Design review of an antibody Fv against an HNH domain-containing protein

The binder covered a surface made of a loop and neighbouring helices on an HNH domain-containing protein from a marine sediment metagenome. All structures and outcomes here were computed rather than measured, and the predicted effects on binding may be mistaken.

Target sequence: MKIKIDPLDKLVAKYIKLRDKWCQRCSGTSGLQTAHFHSRRKRSVRYDEDNLCLLCFGCHSYLDGNPLEKVEFFKQRLGDRFDFLVARANRPAKPDKSAIALYLKERIKEME

Starting Fv: VH: DVQLQESGPGLVKPSQSLSLTCTVTGYSITSVLYANWIRQFPGNKLEWMGYIYYNGNIKYNPSLKSRISITRDTSKNQFFLQLNSVTTEDTATYYCAIISKGEYYWGQGTLVTVSA VL: DIVLTQSPTIMSVSPGEKVTLTCSASSSVSSHGLYWYQQKPGSSPKVWIYSASNRASGVPARFSGSGSGTSYSLTISSMEAEDAASYFCLQRNVSSWTFGGGTKLELK

Predicted complex (target, then binder):
């Protein structure tokens, strides 16, 4: 089943672009995409800011094709928060989309 | 007009520690994705020594891991290299370099000679 | 512990000739993490080609990069005097970054 991009996915992508500004692996500024550590099928972390970062197409494709290096990249990036992200992803939880939307809108406003 | 400047002693005795400072102007090092130390030996071989990632996490070249320390002082916009227990094999030109916004900035380099 | 080998150490080339510089890896490396640096005497290295095939800003169109796996090349379609420099390949991954030994390119 193909996961459809919803309005909250677009909102978090806007936040991540403002937060990260350029590729978080190579610093490139072209072809920027919002990359997920845990796929969108992991609903508990789908919109979680620690689960996402900005990557150029090349770094995104590379890490998706190299799972061990993707794990090491996110471990380095998150530090101590990595294990907390994994724990959140493994717990069955329905995201409160309205609360997440309010949070993201407020964070975006602070950055604009 | 981002600029990097290496500073520190140019001569170090064997078994002592080599300490260098990279001073960054024109850009905040808290926004730098990677802050690196690289050295270039006589004969032009380059060796990556390690980096600080933007969040403060550090990676070292495994060949140096027991002797190297890289730190930063964000209030002074500086980052530092310490290499312990040096030998004449550590004689090199030392560069600091930062990577941010798709741009690569290198300092001029500073020669450090390890000699008795 | 990846080793990047660049041979020969010195290469002399006449103006207008095609130049191919090589970089061989001891084990497979990602083309995305493979870089080329140019260094002229008295200057620090500059990124020349990133991700195996992309020219850095300001690099003339006569330069191109290619390769995958264990074998990478930097090509100059027609040698110019200003291209005389040392060229280094670099592989990057999260664990460590490794430079090749470099090739000094001279104008004959």
């Amino acid at each position: 089943m193909k996961i459809k991009i919803d309005p909250l996915d677009k909102l978090v992508a806007k936040y991540i672009k403002l937060r990260d500004k350029w590729c978080q692996r190579c610093s490139g500024t072209s072809g920027l995409q919002t990359a997920h550590f845990h796929s969108r099928r992991k609903r508990s972390v789908r919109y979680d800011e620690d689960n996402l970062c900005l990557l150029c197409f090349g770094c995104h494709s590379y890490l998706d094709g190299n799972p061990l290096e993707k794990v090491e990249f996110f471990k380095q990036r998150l530090g101590d928060r990595f294990d907390f992200l994994v724990a959140r992803a493994n717990r069955p939880a329905k995201p409160d989309k309205s609360a997440i939307a309010l949070y993201l809108k407020e964070r975006i406003k602070e950055m604009e | 007009d981002v600029q990097l400047q290496e500073s520190g002693p140019g001569l170090v005795k064997p078994s002592q520690s080599l300490s260098l400072t990279c001073t960054v102007t024109g850009y905040s090092i808290t926004s730098v994705l990677y802050a690196n130390w690289i050295r270039q030996f006589p004969g032009n071989k380059l060796e990556w020594m390690g980096y600080i990632y933007y969040n403060g996490n550090i990676k070292y070249n495994p060949s140096l891991k027991s002797r190297i320390s890289i730190t930063r002082d964000t209030s002074k916009n500086q980052f530092f290299l310490q290499l312990n227990s040096v030998t004449t094999e550590d004689t090199a030109t030392y560069y600091c370099a930062i990577i941010s916004k798709g741009e690569y900035y290198w300092g001029q380099g500073t020669l450090v000679t390890v000699s008795a | 512990d990846i080793v990047l080998t660049q041979s020969p150490t010195i290469m002399s080339v006449s103006p207008g000739e095609k130049v191919t510089l090589t970089c061989s890896a001891s084990s497979s490396v990602s083309s995305h993490g493979l870089y080329w640096y140019q260094q002229k005497p008295g200057s620090s290295p500059k990124v020349w080609i990133y991700s195996a095939s992309n020219r850095a800003s300001g690099v003339p169109a006569r330069f191109s990069g290619s390769g995958s796996g264990t074998s990478y090349s930097l090509t100059i379609s027609s040698m110019e005097a200003e291209d005389a420099a040392s060229y280094f390949c670099l592989q990057r991954n999260v664990s460590s970054w490794t430079f090749g030994g470099g090739t000094k390119l001279e104008l004959k």

Numbering is sequential along each chain. Binder residues are marked heavy or light, and all others are the target's. The site comprised the loop from Lys21 to Thr29 and helical residues including Tyr62, Glu69, Glu72, Phe73, Gln76 and Arg77. Each step modified the template, meaning the best design so far.

Step 1 changed heavy Tyr34 to Asn, heavy Tyr54 to Arg, heavy Lys101 to Ser and light Arg92 to Lys, for a large predicted loss in complex formation. The original residues had touched Arg25, Arg77 and Trp22. The variant could not be placed reliably on the target, and no single change could be blamed.

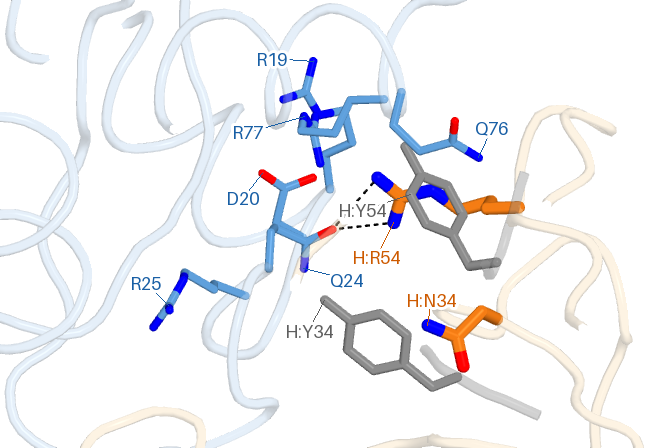
Heavy Tyr54 to Arg and Tyr34 to Asn near Arg25 and Arg77, with old side chains gray, new ones orange and target residues blue. Each close-up shows one of several predicted models, with close polar atoms joined by dashes; the text goes by what most predictions agree on, which may be fewer bonds.

When step 2 introduced heavy Leu33 to Lys, Tyr54 to Trp, Ser100 to Thr and Tyr104 to Phe, the modelled complex was far weaker. Heavy Leu33 had rested against Gln24 and Ser27, and heavy Tyr54 had hydrogen-bonded to Arg77; the other two only grazed the loop. No dependable structure emerged to separate their effects.

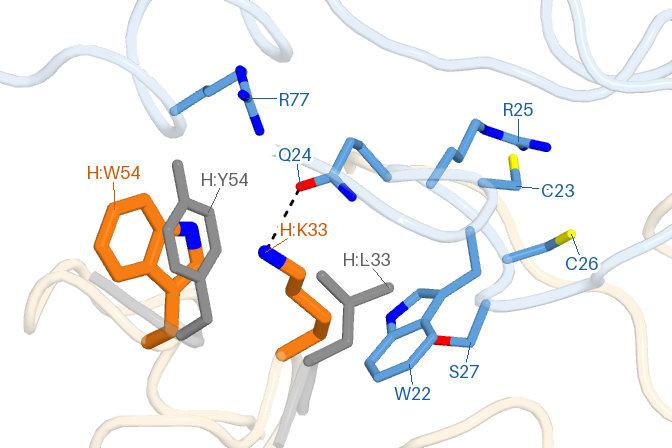
Heavy Leu33 to Lys and Tyr54 to Trp, with Gln24, Ser27 and Arg77.

In step 3, the predicted affinity with heavy Tyr34 to Ala trailed the template's by a wide margin. This CDR-H1 tyrosine had lain against Arg25 and hydrogen-bonded to its backbone. Removing the ring and hydroxyl was enough to leave the binding mode unresolved, which suggested an anchoring role.

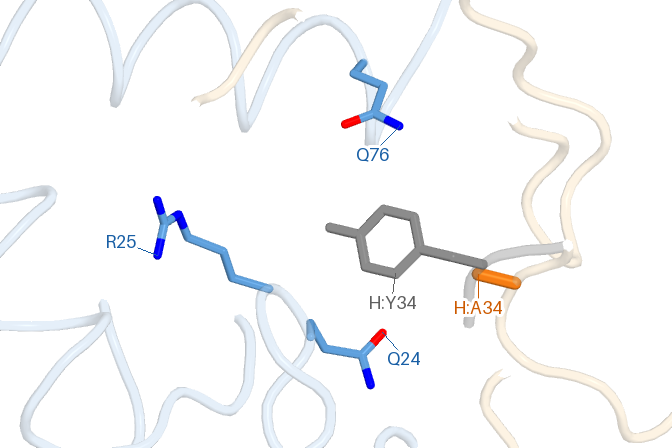
Heavy Tyr34 to Ala, laid onto the template's pose, near Gln24, Arg25 and Gln76.

Step 4 changed light Val94 to Thr, which boosted predicted binding. The CDR-L3 valine had packed against Glu72 and Phe73. Threonine kept those contacts, reached Gln76, and hydrogen-bonded to Glu69 through both side chain and backbone. It probably suited this partly acidic helix by offering a hydroxyl within a valine-like shape. This became the template.

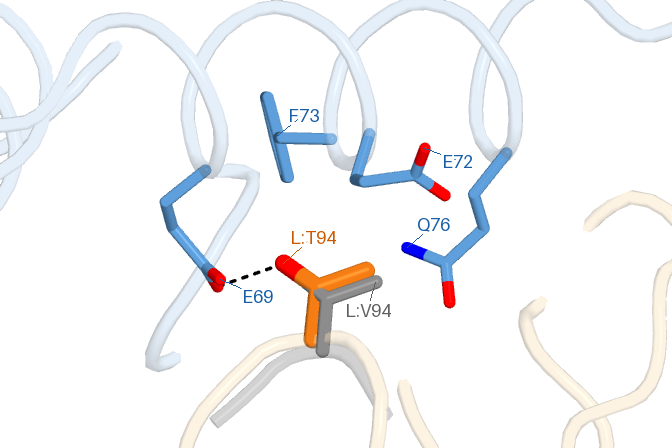
Light Val94 to Thr beside Glu69, Glu72, Phe73 and Gln76.

With step 5's heavy Tyr34 to Phe, heavy Tyr54 to Trp, heavy Asn55 to Val and light Thr94 to Ile, binding was expected to be much poorer. Each change removed a polar group that had bonded to Arg25, Arg77 or Glu69. Without a trustworthy model of the complex, their shares of the loss remained unknown.

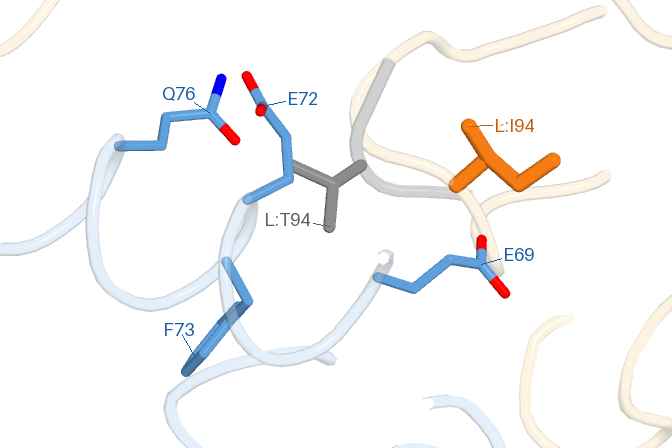
Light Thr94 to Ile, with Glu69, Glu72, Phe73 and Gln76.

Step 6, heavy Ile99 to His, made essentially no difference to predicted complex formation. The CDR-H3 isoleucine had only brushed Cys26 and Ser27, and histidine brushed Ser27. The position seemed to contribute little, and the template stayed.

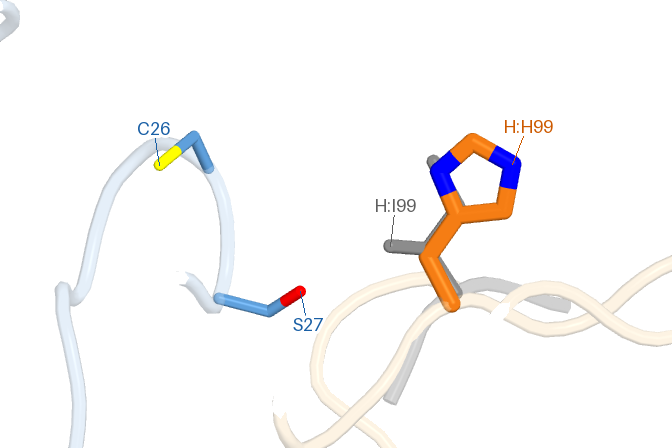
Heavy Ile99 to His near Cys26 and Ser27.

When heavy Tyr34 to Asp was introduced in step 7, the computed complex was much weaker. No reliable arrangement replaced the tyrosine's hold on Arg25. An acid might seem a natural partner for arginine, but aspartate, like alanine, probably lacked the reach and flat surface to pack there and bond to the backbone.

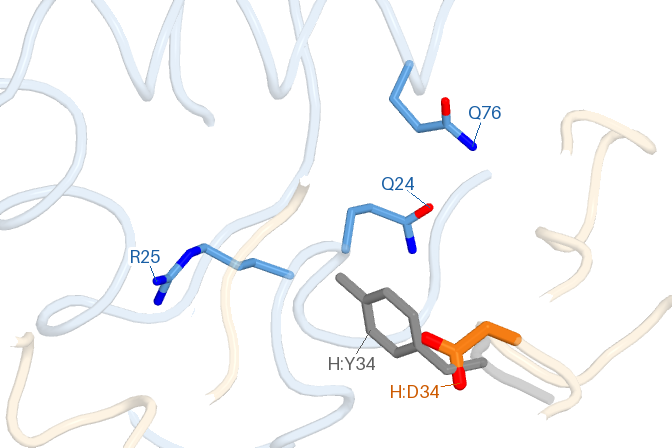
Heavy Tyr34 to Asp, with Gln24, Arg25 and Gln76.

In step 8, the affinity predicted for heavy Tyr53 to Met fell below the template's. This CDR-H2 tyrosine had bridged loop and helix, bonding to the Gln24 backbone and Arg77 while packing against Gln76 and Arg77. Methionine, with no ring or hydroxyl, kept only the Gln76 contact. Light Thr94 also lost its bonds to Glu69, and new backbone bonds from heavy Ile58 and light Asn93 apparently did not compensate.

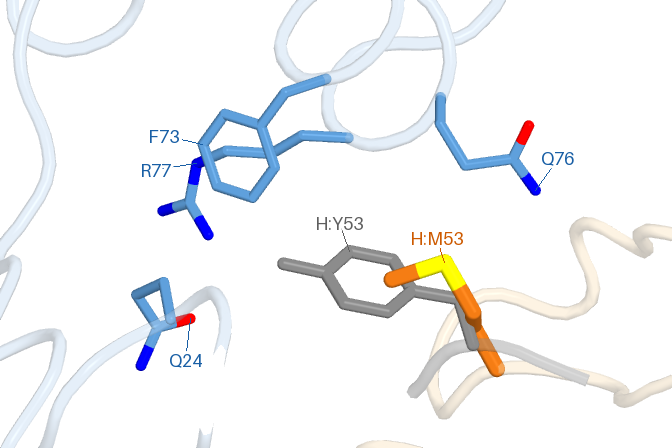
Heavy Tyr53 to Met among Gln24, Phe73, Gln76 and Arg77.

Step 9 changed heavy Leu33 to Met, which reduced predicted binding. The longer CDR-H1 side chain still touched Gln24 and Ser27 and added Trp22, while light Asn93 gained contacts with Arg25 and Tyr62. However, light Thr94 let go of Glu69 and Gln76. The local gain may have shifted the Fv at the expense of a more valuable contact.

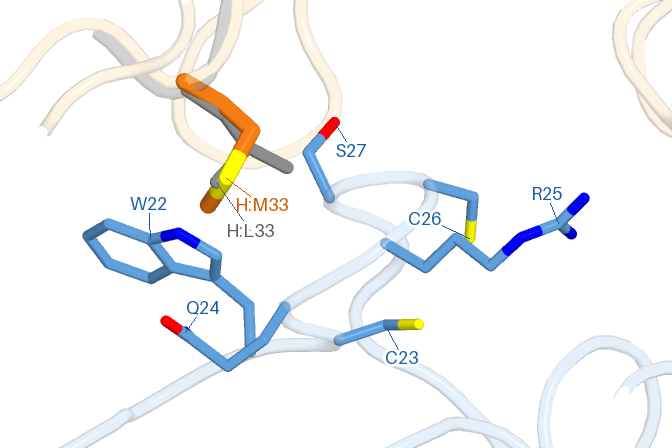
Heavy Leu33 to Met beside Trp22, Gln24 and Ser27.

With heavy Lys101 to Gln in step 10, binding was expected to be poorer. Both side chains lay against Trp22 from CDR-H3, and heavy Leu33 even gained contact with Cys26, so the contacts did not explain the decline. One possibility was that the tryptophan ring preferred a positively charged neighbour.

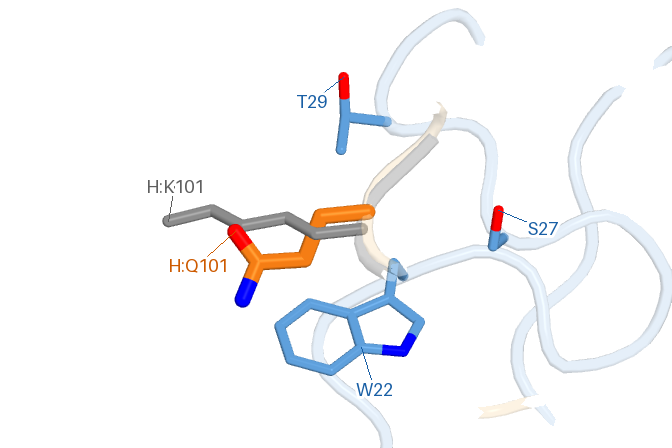
Heavy Lys101 to Gln near Trp22, Ser27 and Thr29.

Step 11 combined heavy Ser31 to Asn, heavy Tyr34 to His, heavy Tyr54 to Phe and light Arg92 to Met, and the predicted consequence was a large loss. Heavy Tyr34 and light Arg92 had both held the Arg25 backbone, heavy Tyr54 had bonded to Arg77, and heavy Ser31 had skimmed Trp22. The variant's placement was uncertain, as with every replacement of heavy Tyr34, though here that change was not isolated.

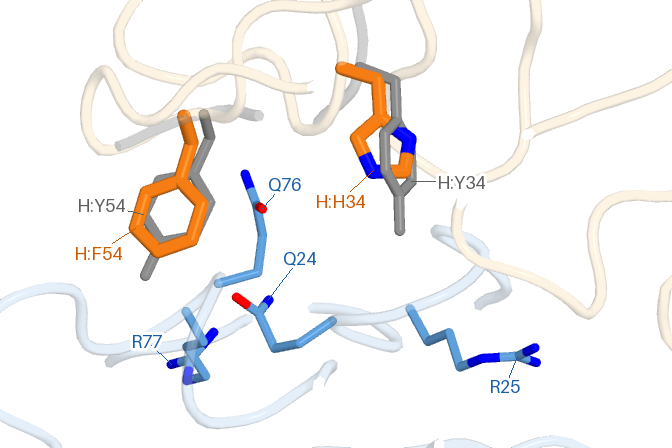
Heavy Tyr34 to His and Tyr54 to Phe, with Arg25 and Arg77.

When step 12 introduced heavy Asn55 to Ser, the modelled complex was tighter. The CDR-H2 asparagine had bonded to the Arg77 backbone; serine bonded to the Gln76 backbone and packed against Arg77. Heavy Asn57 gained contact with Gln76, while heavy Tyr54 lost its bond to Arg77. The smaller polar residue may have let the loop settle against the helix end. This became the template.

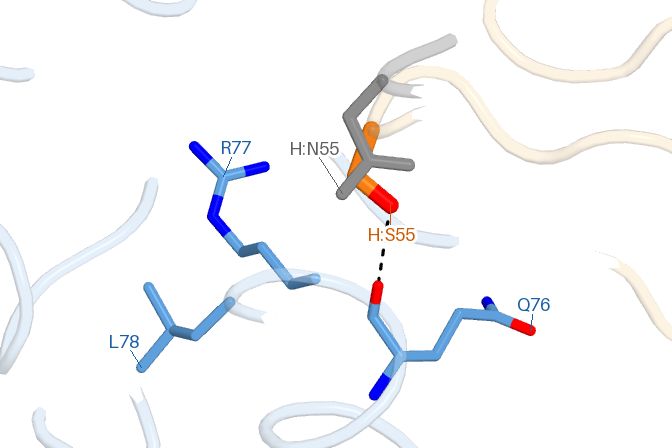
Heavy Asn55 to Ser beside Gln76, Arg77 and Leu78.

In step 13, the predicted affinity with light Asn93 to Thr fell far short of the template's. The backbone of this CDR-L3 residue had bonded to Tyr62. With threonine it bonded to Arg25 instead, the residue packed against Tyr62, and light His32 lost touch with Cys59. These modest shifts did not readily explain so large a drop.

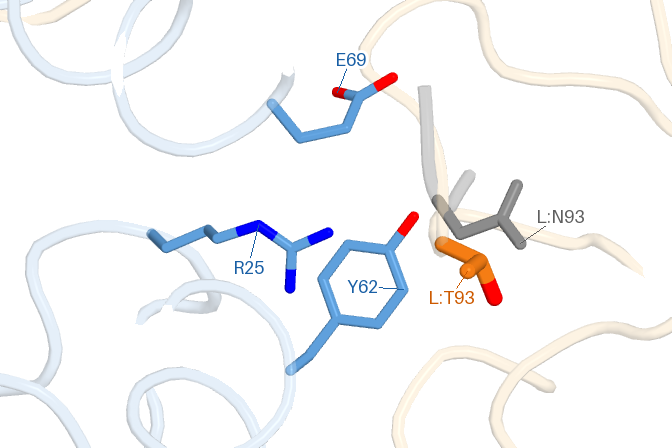
Light Asn93 to Thr among Arg25, Tyr62 and Glu69.

Step 14 changed heavy Leu33 to Met, Tyr51 to Arg, Tyr53 to Asp and Ser100 to Ile, which sharply reduced predicted binding. Both tyrosines had packed against Gln76, heavy Leu33 had met the target loop, and heavy Ser100 had been peripheral. Losing both rings was a plausible cause, but the changes were not separated and no credible complex was obtained.

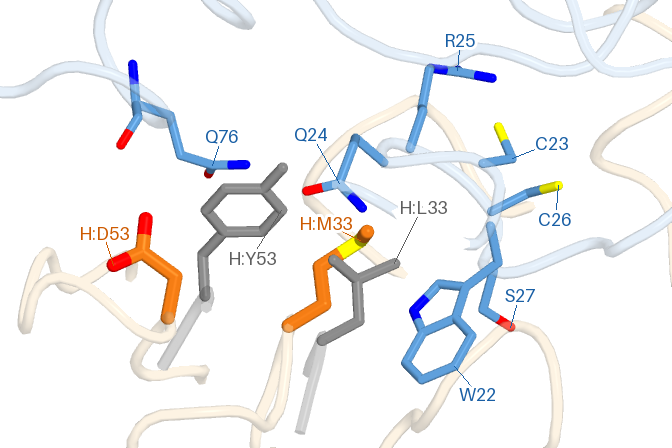
Heavy Leu33 to Met and Tyr53 to Asp, laid onto the template's pose, near Gln24, Ser27 and Gln76.

With step 15's heavy Ser31 to Asp, heavy Lys101 to Arg, light Gly33 to Val and light Asn93 to Thr, binding was expected to be better. Heavy Arg101 kept a positive charge against Trp22, and heavy Asp31 grazed Lys21 as well as Trp22. In CDR-L1, light Val33 packed against Tyr62 where glycine had made no lasting contact, and light His32 joined it. Light Thr93 now touched the target only faintly. No one change could be credited, but the threonine that had been costly alone was evidently tolerated in this company. All four were kept.

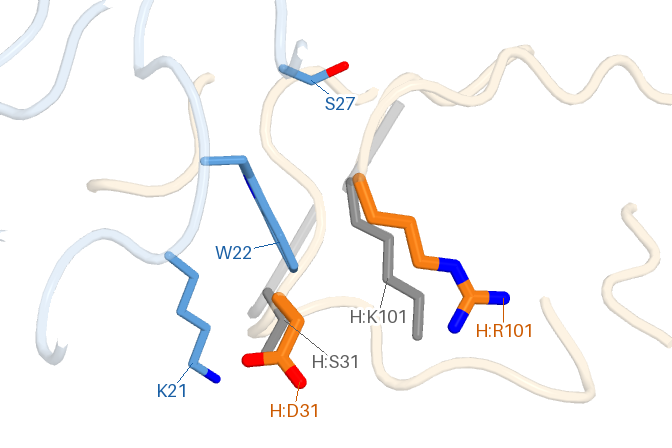
Heavy Lys101 to Arg and Ser31 to Asp near Lys21, Trp22 and Ser27.

That design was the best overall, with a confidently modelled interface and much stronger predicted binding than the start. It carried heavy Asp31, Ser55 and Arg101, and light Val33, Thr93 and Thr94.

Final Fv: VH: DVQLQESGPGLVKPSQSLSLTCTVTGYSITDVLYANWIRQFPGNKLEWMGYIYYSGNIKYNPSLKSRISITRDTSKNQFFLQLNSVTTEDTATYYCAIISRGEYYWGQGTLVTVSA VL: DIVLTQSPTIMSVSPGEKVTLTCSASSSVSSHVLYWYQQKPGSSPKVWIYSASNRASGVPARFSGSGSGTSYSLTISSMEAEDAASYFCLQRTTSSWTFGGGTKLELK

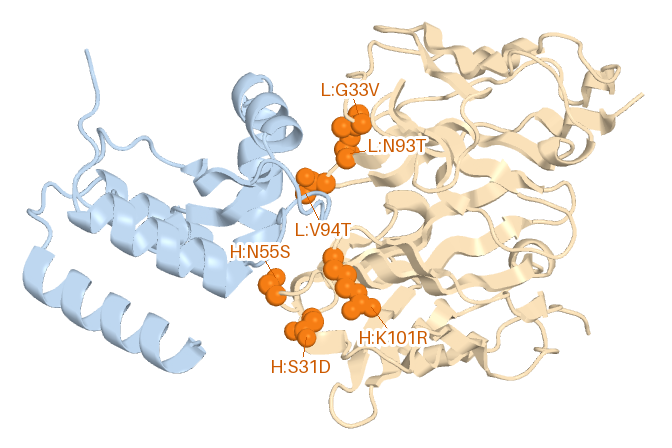
The final complex, with the target pale blue, the binder pale orange and side chains that differ from the start as orange spheres.

Against the target loop, the predictions favored tyrosine at heavy 34 for Arg25, leucine over methionine at heavy 33, and a long positive side chain at heavy 101 for Trp22. Light Arg92 also held Arg25 and heavy Gly102 bonded to Ser27, though neither was tested alone.

Along the helices, they favored tyrosine at heavy 53 to bridge Gln24 and Arg77, a small polar residue at heavy 55, and threonine at light 94 for Glu69. The unchanged heavy Tyr51, Asn57 and Lys59 packed against Gln76 in the final model, the lysine also forming a salt bridge with Glu72. Packing against Tyr62 from light Val33 was promising but supported only in combination.

The predictions argued against replacing heavy Tyr34 or Tyr53, neutralising heavy 101, making light Asn93 to Thr by itself, or accepting extra contacts that cost light Thr94 its hold on Glu69.